# Designing a minibinder against ribosomal protein eS17

The target was eS17, a protein of the small ribosomal subunit, from a Candidatus Bathyarchaeota archaeon. Its site combined helical surface with adjoining loops.

Target sequence: MGKVRTELVKRISLELMERYPEAFTDDFEENKRFLIELNLDISKRLRNRVAGYITRAVKRRKALEGEVEE

Starting minibinder, 85 residues: QLNFSEKEFNEIKRFAILVLIKLEKGEEISEEAIEFYGKKIGKETVQIAMERLKKMSREERKEFMKKLNAKNEEFKKYLIELLKQ

Predicted complex (target, then binder):
Amino acid sequence: MGKVRTELVKRISLELMERYPEAFTDDFEENKRFLIELNLDISKRLRNRVAGYITRAVKRRKALEGEVEE
Amino acid sequence: QLNFSEKEFNEIKRFAILVLIKLEKGEEISEEAIEFYGKKIGKETVQIAMERLKKMSREERKEFMKKLNAKNEEFKKYLIELLKQ
Repeated sequence: MGKVRTELVKRISLELMERYPEAFTDDFEENKRFLIELNLDISKRLRNRVAGYITRAVKRRKALEGEVEE
Repeated sequence: QLNFSEKEFNEIKRFAILVLIKLEKGEEISEEAIEFYGKKIGKETVQIAMERLKKMSREERKEFMKKLNAKNEEFKKYLIELLKQ
């Protein structure tokens, strides 16, 4: 059920992060607001799942950057 | 009045990216977005950014978008200059 869209969520999320590398943060509500305004042709449920994925991906990236001893 | 924290600069950058996307699509920024970003960076800043970006030519907006997507300390200075005018 929810698993049916997991690969789609990932694909959309990664494409958006590649296209707008500086647009997303580690804050879910900020990312959700940004995606709502983009007015993507996708359902509200799918959009919110994309926001969640992007938020987690940004958090992982930030943690990794901190570990690389910057 | 132009004493922006690093967090505020990042939000201004993100709002500018959003405005440029909407202008390319021929769409307007929603009232909800204006309110959301207005709470974060101030409604005056939101209005100035929208006005200044709308005045750019399409080619200028394309080049500005490339700069906004780059991680660059010089971008912060450029953004301040844009907002001052």

On the target, Y20, P21, A23, F34 and L38 offered nonpolar surface among the charged E22, E30, R33 and E37. The binder met them mainly with helices 1 and 2. All structures, gains and losses described here were computed rather than measured. Each variant was made from the working design, the best so far, and its mutations were carried forward only if it improved on that design.

## K22R/K71Y

Binder K22, in helix 1, lay against target E37 and hydrogen-bonded to its backbone, while loop residue K71 touched target E22. The predicted outcome was a large loss of affinity. Binder R22 only grazed target E37 and N39, and Y71 rested on target P21. The missing hydrogen bond may have contributed.

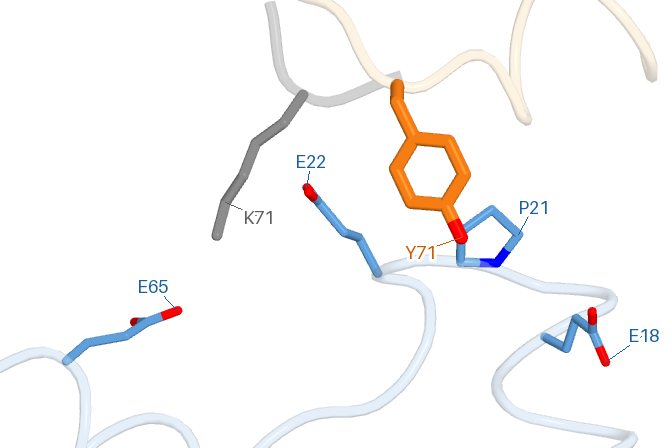
K71Y, with the old side chain gray, the new one orange and target E18, P21, E22 and E65 blue. Here and below, any dashes link polar atoms that lie close in one sampled model; only those that persist from model to model count as bonds in the text.

## E11V/K13R/K25R/I48L

In binder helix 1, E11 sat near target E30, K13 formed a salt bridge with target E22, and K25 bonded to the backbone of target L38. Binder I48, in helix 3, had no steady contact. The mutations were predicted to favor complex formation, and the variant became the working design. Both arginines preserved the lysines' interactions, while V11 and L48 made no lasting contact. Removing repulsion between the glutamates plausibly helped, although no variant isolated that change.

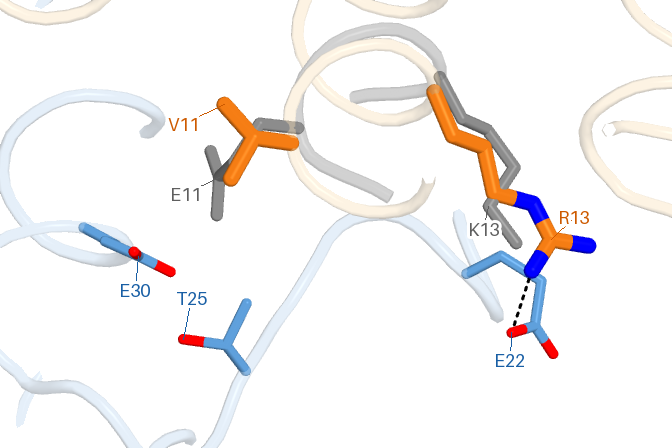
K13R and E11V with target E22, T25 and E30.

## R52K/N69L

Binder R52, in helix 3, lay outside the interface, and N69, in helix 4, touched target P21. As a result of the mutations, predicted affinity increased, and both joined the working design. Binder L69 packed against target Y20, R14 reached target F34, and R13 traded its salt bridge for hydrogen bonds to the target backbone at P21 and E22. Leucine may have suited the aromatic surface, though K52, still without a partner, could also have mattered.

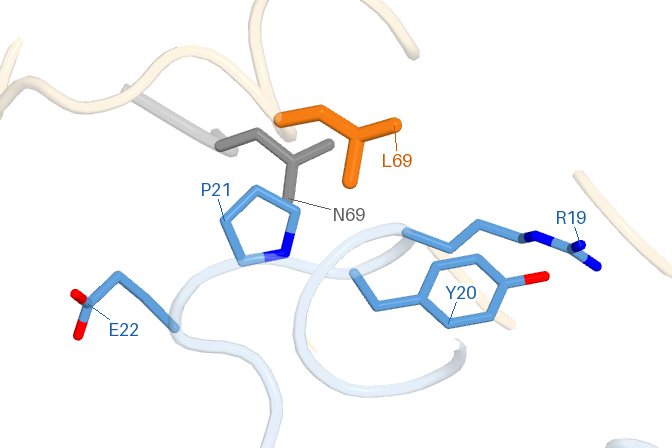
N69L with target R19, Y20, P21 and E22.

## I29V/A70S

In the binder's loops, I29 rested on target E37 and A70 had no steady partner. The prediction was a loss of affinity. Binder V29 lost that contact, S70 merely brushed target E22, and R13 reverted from backbone bonds to its salt bridge. Valine was perhaps too short.

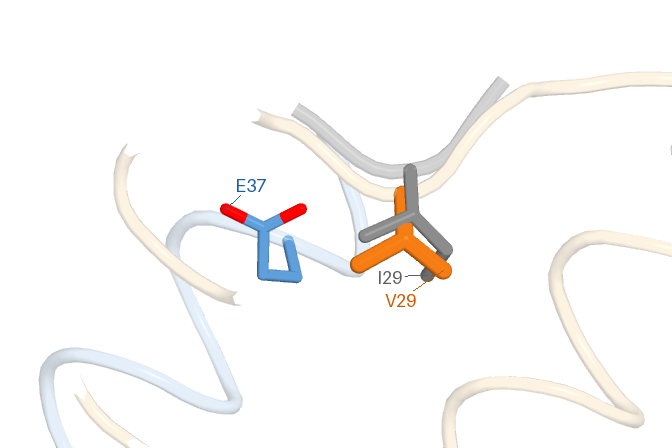
I29V with target E37.

## I29V/E81K

The same shortening beside target E37 was paired with a mutation of binder E81, in helix 5 outside the interface. This pair was predicted to disfavor complex formation. Binder V29 scarcely reached target E37, although K22 gained a salt bridge to it. Two losses sharing I29V suggested that isoleucine's extra carbon provided useful packing.

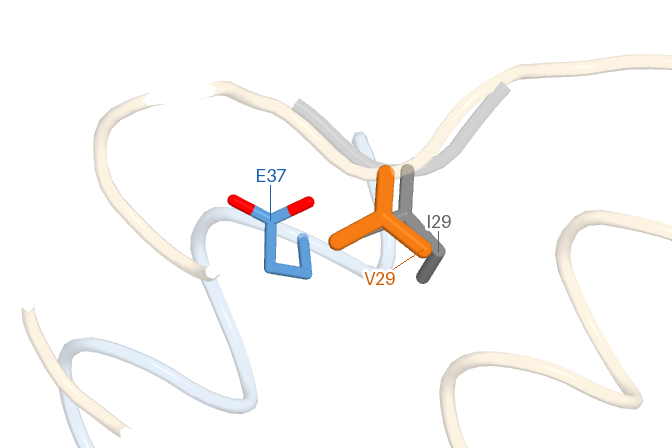
I29V beside target E37.

## I21V/R25K/K43P/L69Q

Binder I21 (helix 1) and L69 touched target Y20, R25 bonded to the backbone of target L38, and K43 (helix 3) had no steady contact. With these mutations, computed affinity decreased. Binder V21 and K25 kept those contacts, and Q69 added bonds to the target backbone at R19 and E22, but R13 lost its own. That exchange, or proline's strain on a helix, could have been responsible.

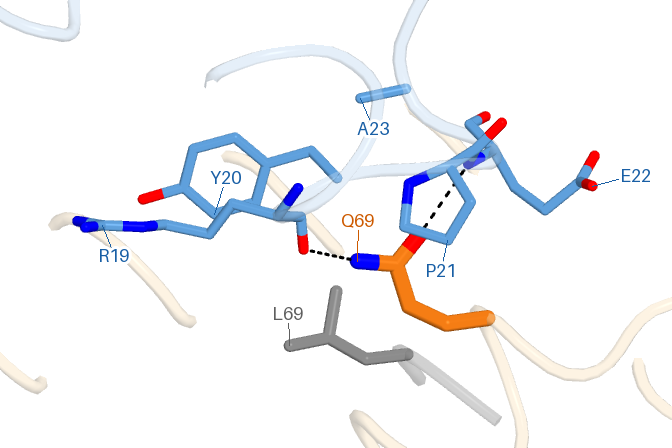
L69Q with target residues R19 through A23.

## A49I/K71S

Binder A49, in helix 3, made no lasting contact, while K71 now lay on target P21. The predicted outcome was a large loss of affinity. Neither new residue engaged the target, binder R13 lost its backbone bonds, and I17 left target Y20. Lost lysine packing or internal crowding by isoleucine might have shifted the interface.

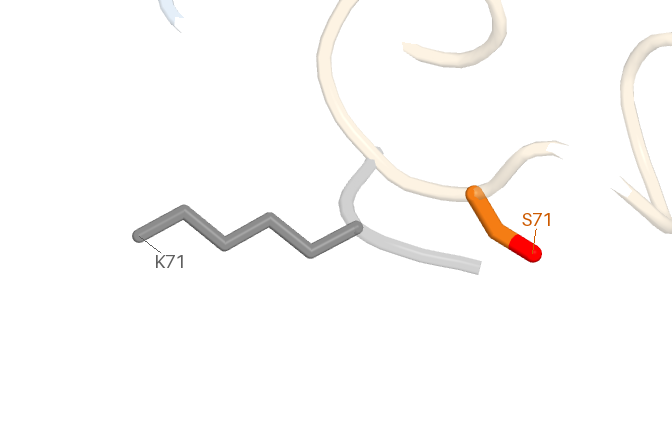
K71S, with the old binder laid onto the new pose and no target residue near enough to draw.

## K22H/E32Y

Binder K22 packed against target E37 and bonded to its backbone, while E32, in helix 2, grazed target R33. The pair was predicted to strongly disfavor complex formation. Binder Y32 settled on target R33 and H22 kept the hydrogen bond, but neither H22 nor I29 packed against target E37, and R13's backbone bonds disappeared. Together with K22R, this hinted that lysine fitted particularly well.

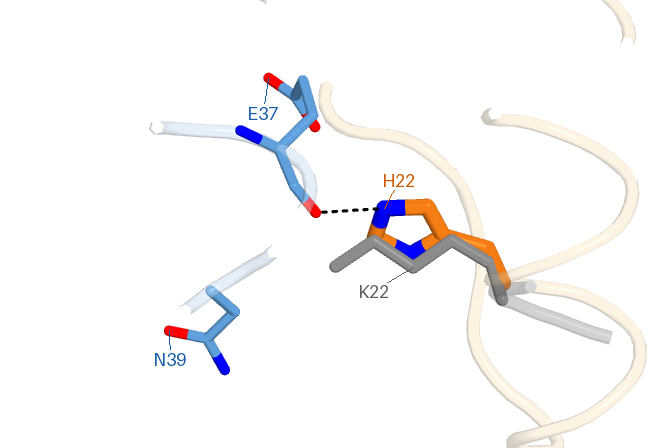
K22H with target E37 and N39.

## E32Y/F36Y

In binder helix 2, E32 brushed target R33, and F36 covered target E30 and R33. As a result of the mutations, modelled affinity fell. Binder Y32 only skimmed target R33, Y36 lost target E30, and R13 again lost its backbone bonds. The added hydroxyl may have displaced the ring at position 36.

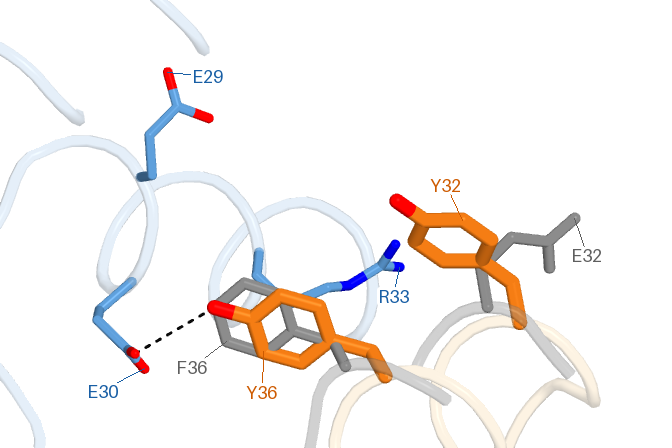
F36Y and E32Y with target E29, E30 and R33.

## R25T/S30Y/Y37E/K40Y

Binder R25 and loop residue S30 hydrogen-bonded to target L38 and E37, respectively. In binder helix 2, Y37 touched target R33 and K40 formed a salt bridge with target E30. The prediction was a large loss of affinity. The complex could not be modelled reliably, so no new contacts explained it, but removing several polar anchors was a plausible cause.

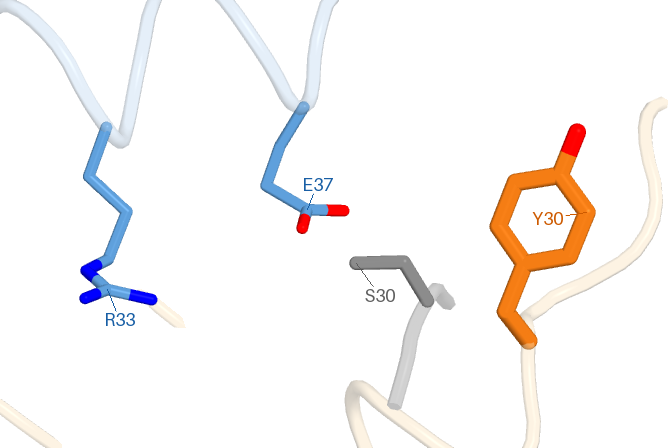
S30Y with target R33 and E37.

## R25F/I29K

Binder R25 held the backbone of target L38, and I29 lay against target E37. The mutations were expected to strongly disfavor complex formation. Neither replacement kept a steady contact, and binder S30 lost its backbone bond to target E37. Phenylalanine's side chain cannot donate a hydrogen bond as lysine and arginine do, which probably contributed.

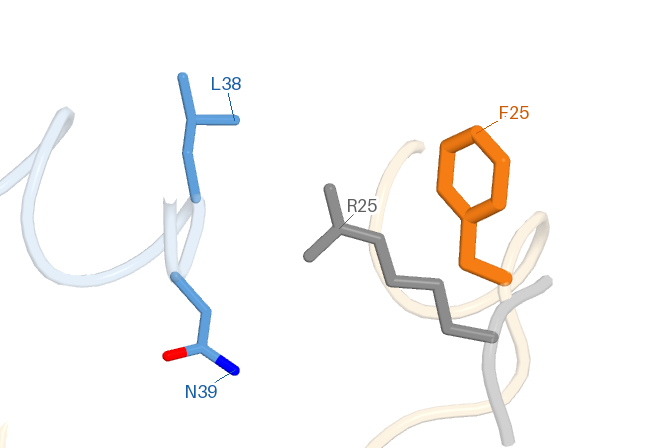
R25F with target L38 and N39.

## A33F/L69F

Binder A33, in helix 2, sat against target E37, and L69 against target Y20. With both enlarged, predicted affinity dropped sharply. The rings retained those partners, but binder K22 lost its bond to the target backbone and L18 left target L38. Added bulk may have wedged the surfaces apart.

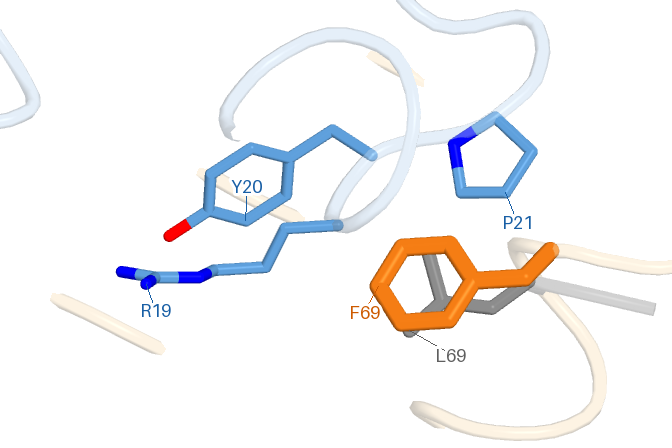
L69F with target R19, Y20 and P21.

## R14Y/I21F/F36K/K40Y

Binder R14 (helix 1) and K40 both formed salt bridges with target E30. Binder I21 touched target Y20, and F36 covered target E30 and R33. The computed outcome was a large loss of affinity. No dependable binding geometry emerged, possibly because neutral tyrosines could replace neither salt bridge.

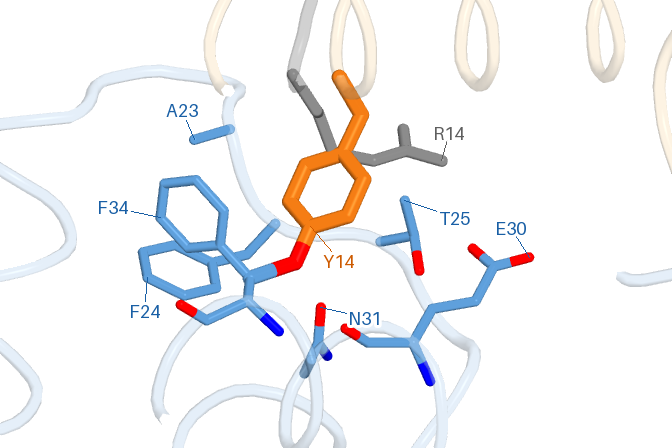
R14Y with target residues including A23, T25, E30 and F34.

## R14N/A33D

Besides its salt bridge, binder R14 lay across target A23, T25 and F34, while A33 adjoined target E37. The pair was predicted to strongly disfavor complex formation. The binder's placement was uncertain, but asparagine lacks arginine's reach and charge, and aspartate might have repelled target E37.

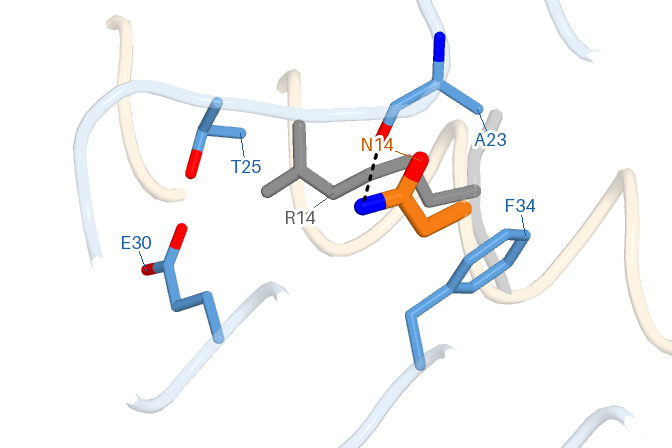
R14N with target A23, T25, E30 and F34.

## I17L/L18Y

In binder helix 1, I17 touched target Y20, and L18 nestled among target F34, E37 and L38. As a result of the mutations, predicted affinity fell steeply. No trustworthy arrangement was found. Tyrosine may have been too large, although leucine's different branching at position 17 could also have mattered.

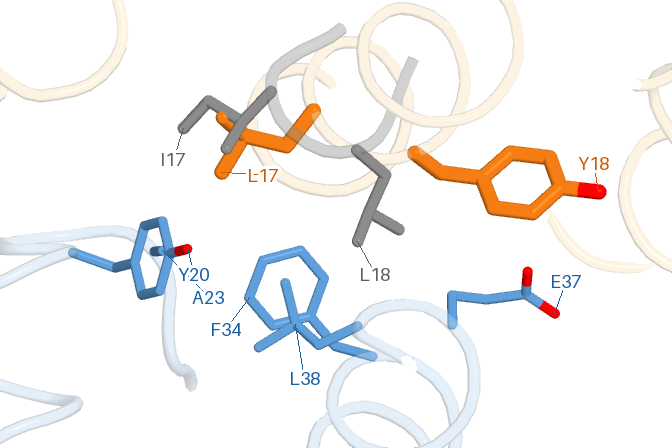
L18Y and I17L with target Y20, A23, F34, E37 and L38.

## R14Y/R25M/A33L/F36P

Binder R14 and F36 engaged target E30, R25 bonded to target L38, and A33 touched target E37. The prediction was a large loss of affinity. The new contacts could not be established. Removing two positive charges at an acidic site, adding bulk and placing proline in helix 2 were all possible causes.

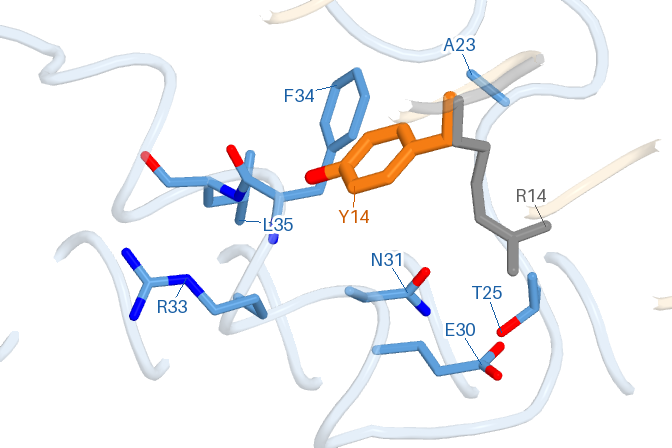
R14Y, with the variant laid onto the earlier design's pose, near target residues including A23, T25, E30 and F34.

## The final design

The best design carried E11V/K13R/K25R/I48L/R52K/N69L. It was predicted to bind better than the starting design, and its interface was modelled with confidence.

Final sequence: QLNFSEKEFNVIRRFAILVLIKLERGEEISEEAIEFYGKKIGKETVQLAMEKLKKMSREERKEFMKKLLAKNEEFKKYLIELLKQ

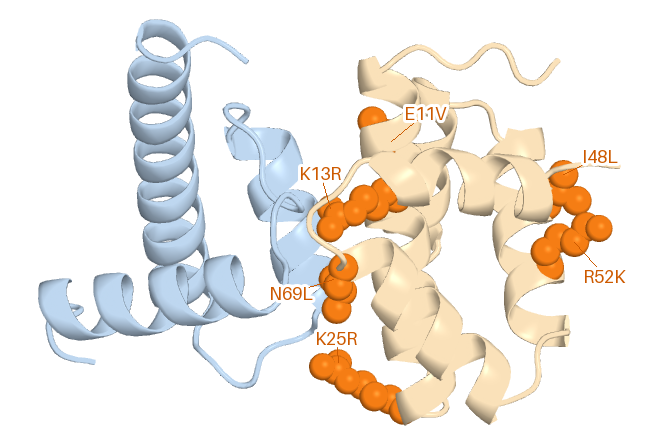
The final complex, with the target pale blue, the binder pale orange and side chains that differ from the start as orange spheres.

## What the target wants from a binder

Because mutations came in groups, preferences at single positions remained inferences. The predictions favored long, positive binder side chains: R14 and K40 paired with target E30, while R13, K22 and R25 donated hydrogen bonds to the target backbone. They also favored aliphatic packing, with binder I17, I21 and L69 around target Y20, and binder L18 against target F34 and L38.

Target E37 was best accommodated by binder I29, a hydrogen-bonding S30 and a small A33. The binder's aromatic F36 and Y37 covered target R33, and its long K71 reached target P21.

The predictions argued against acidic residues near target E30 or E37, bulky ones at binder positions 18, 30 and 33, shorter ones at 14 and 29, and prolines in helices. Above all, they favored preserving backbone hydrogen bonds and close packing, whose loss an extra salt bridge to target E37 did not offset.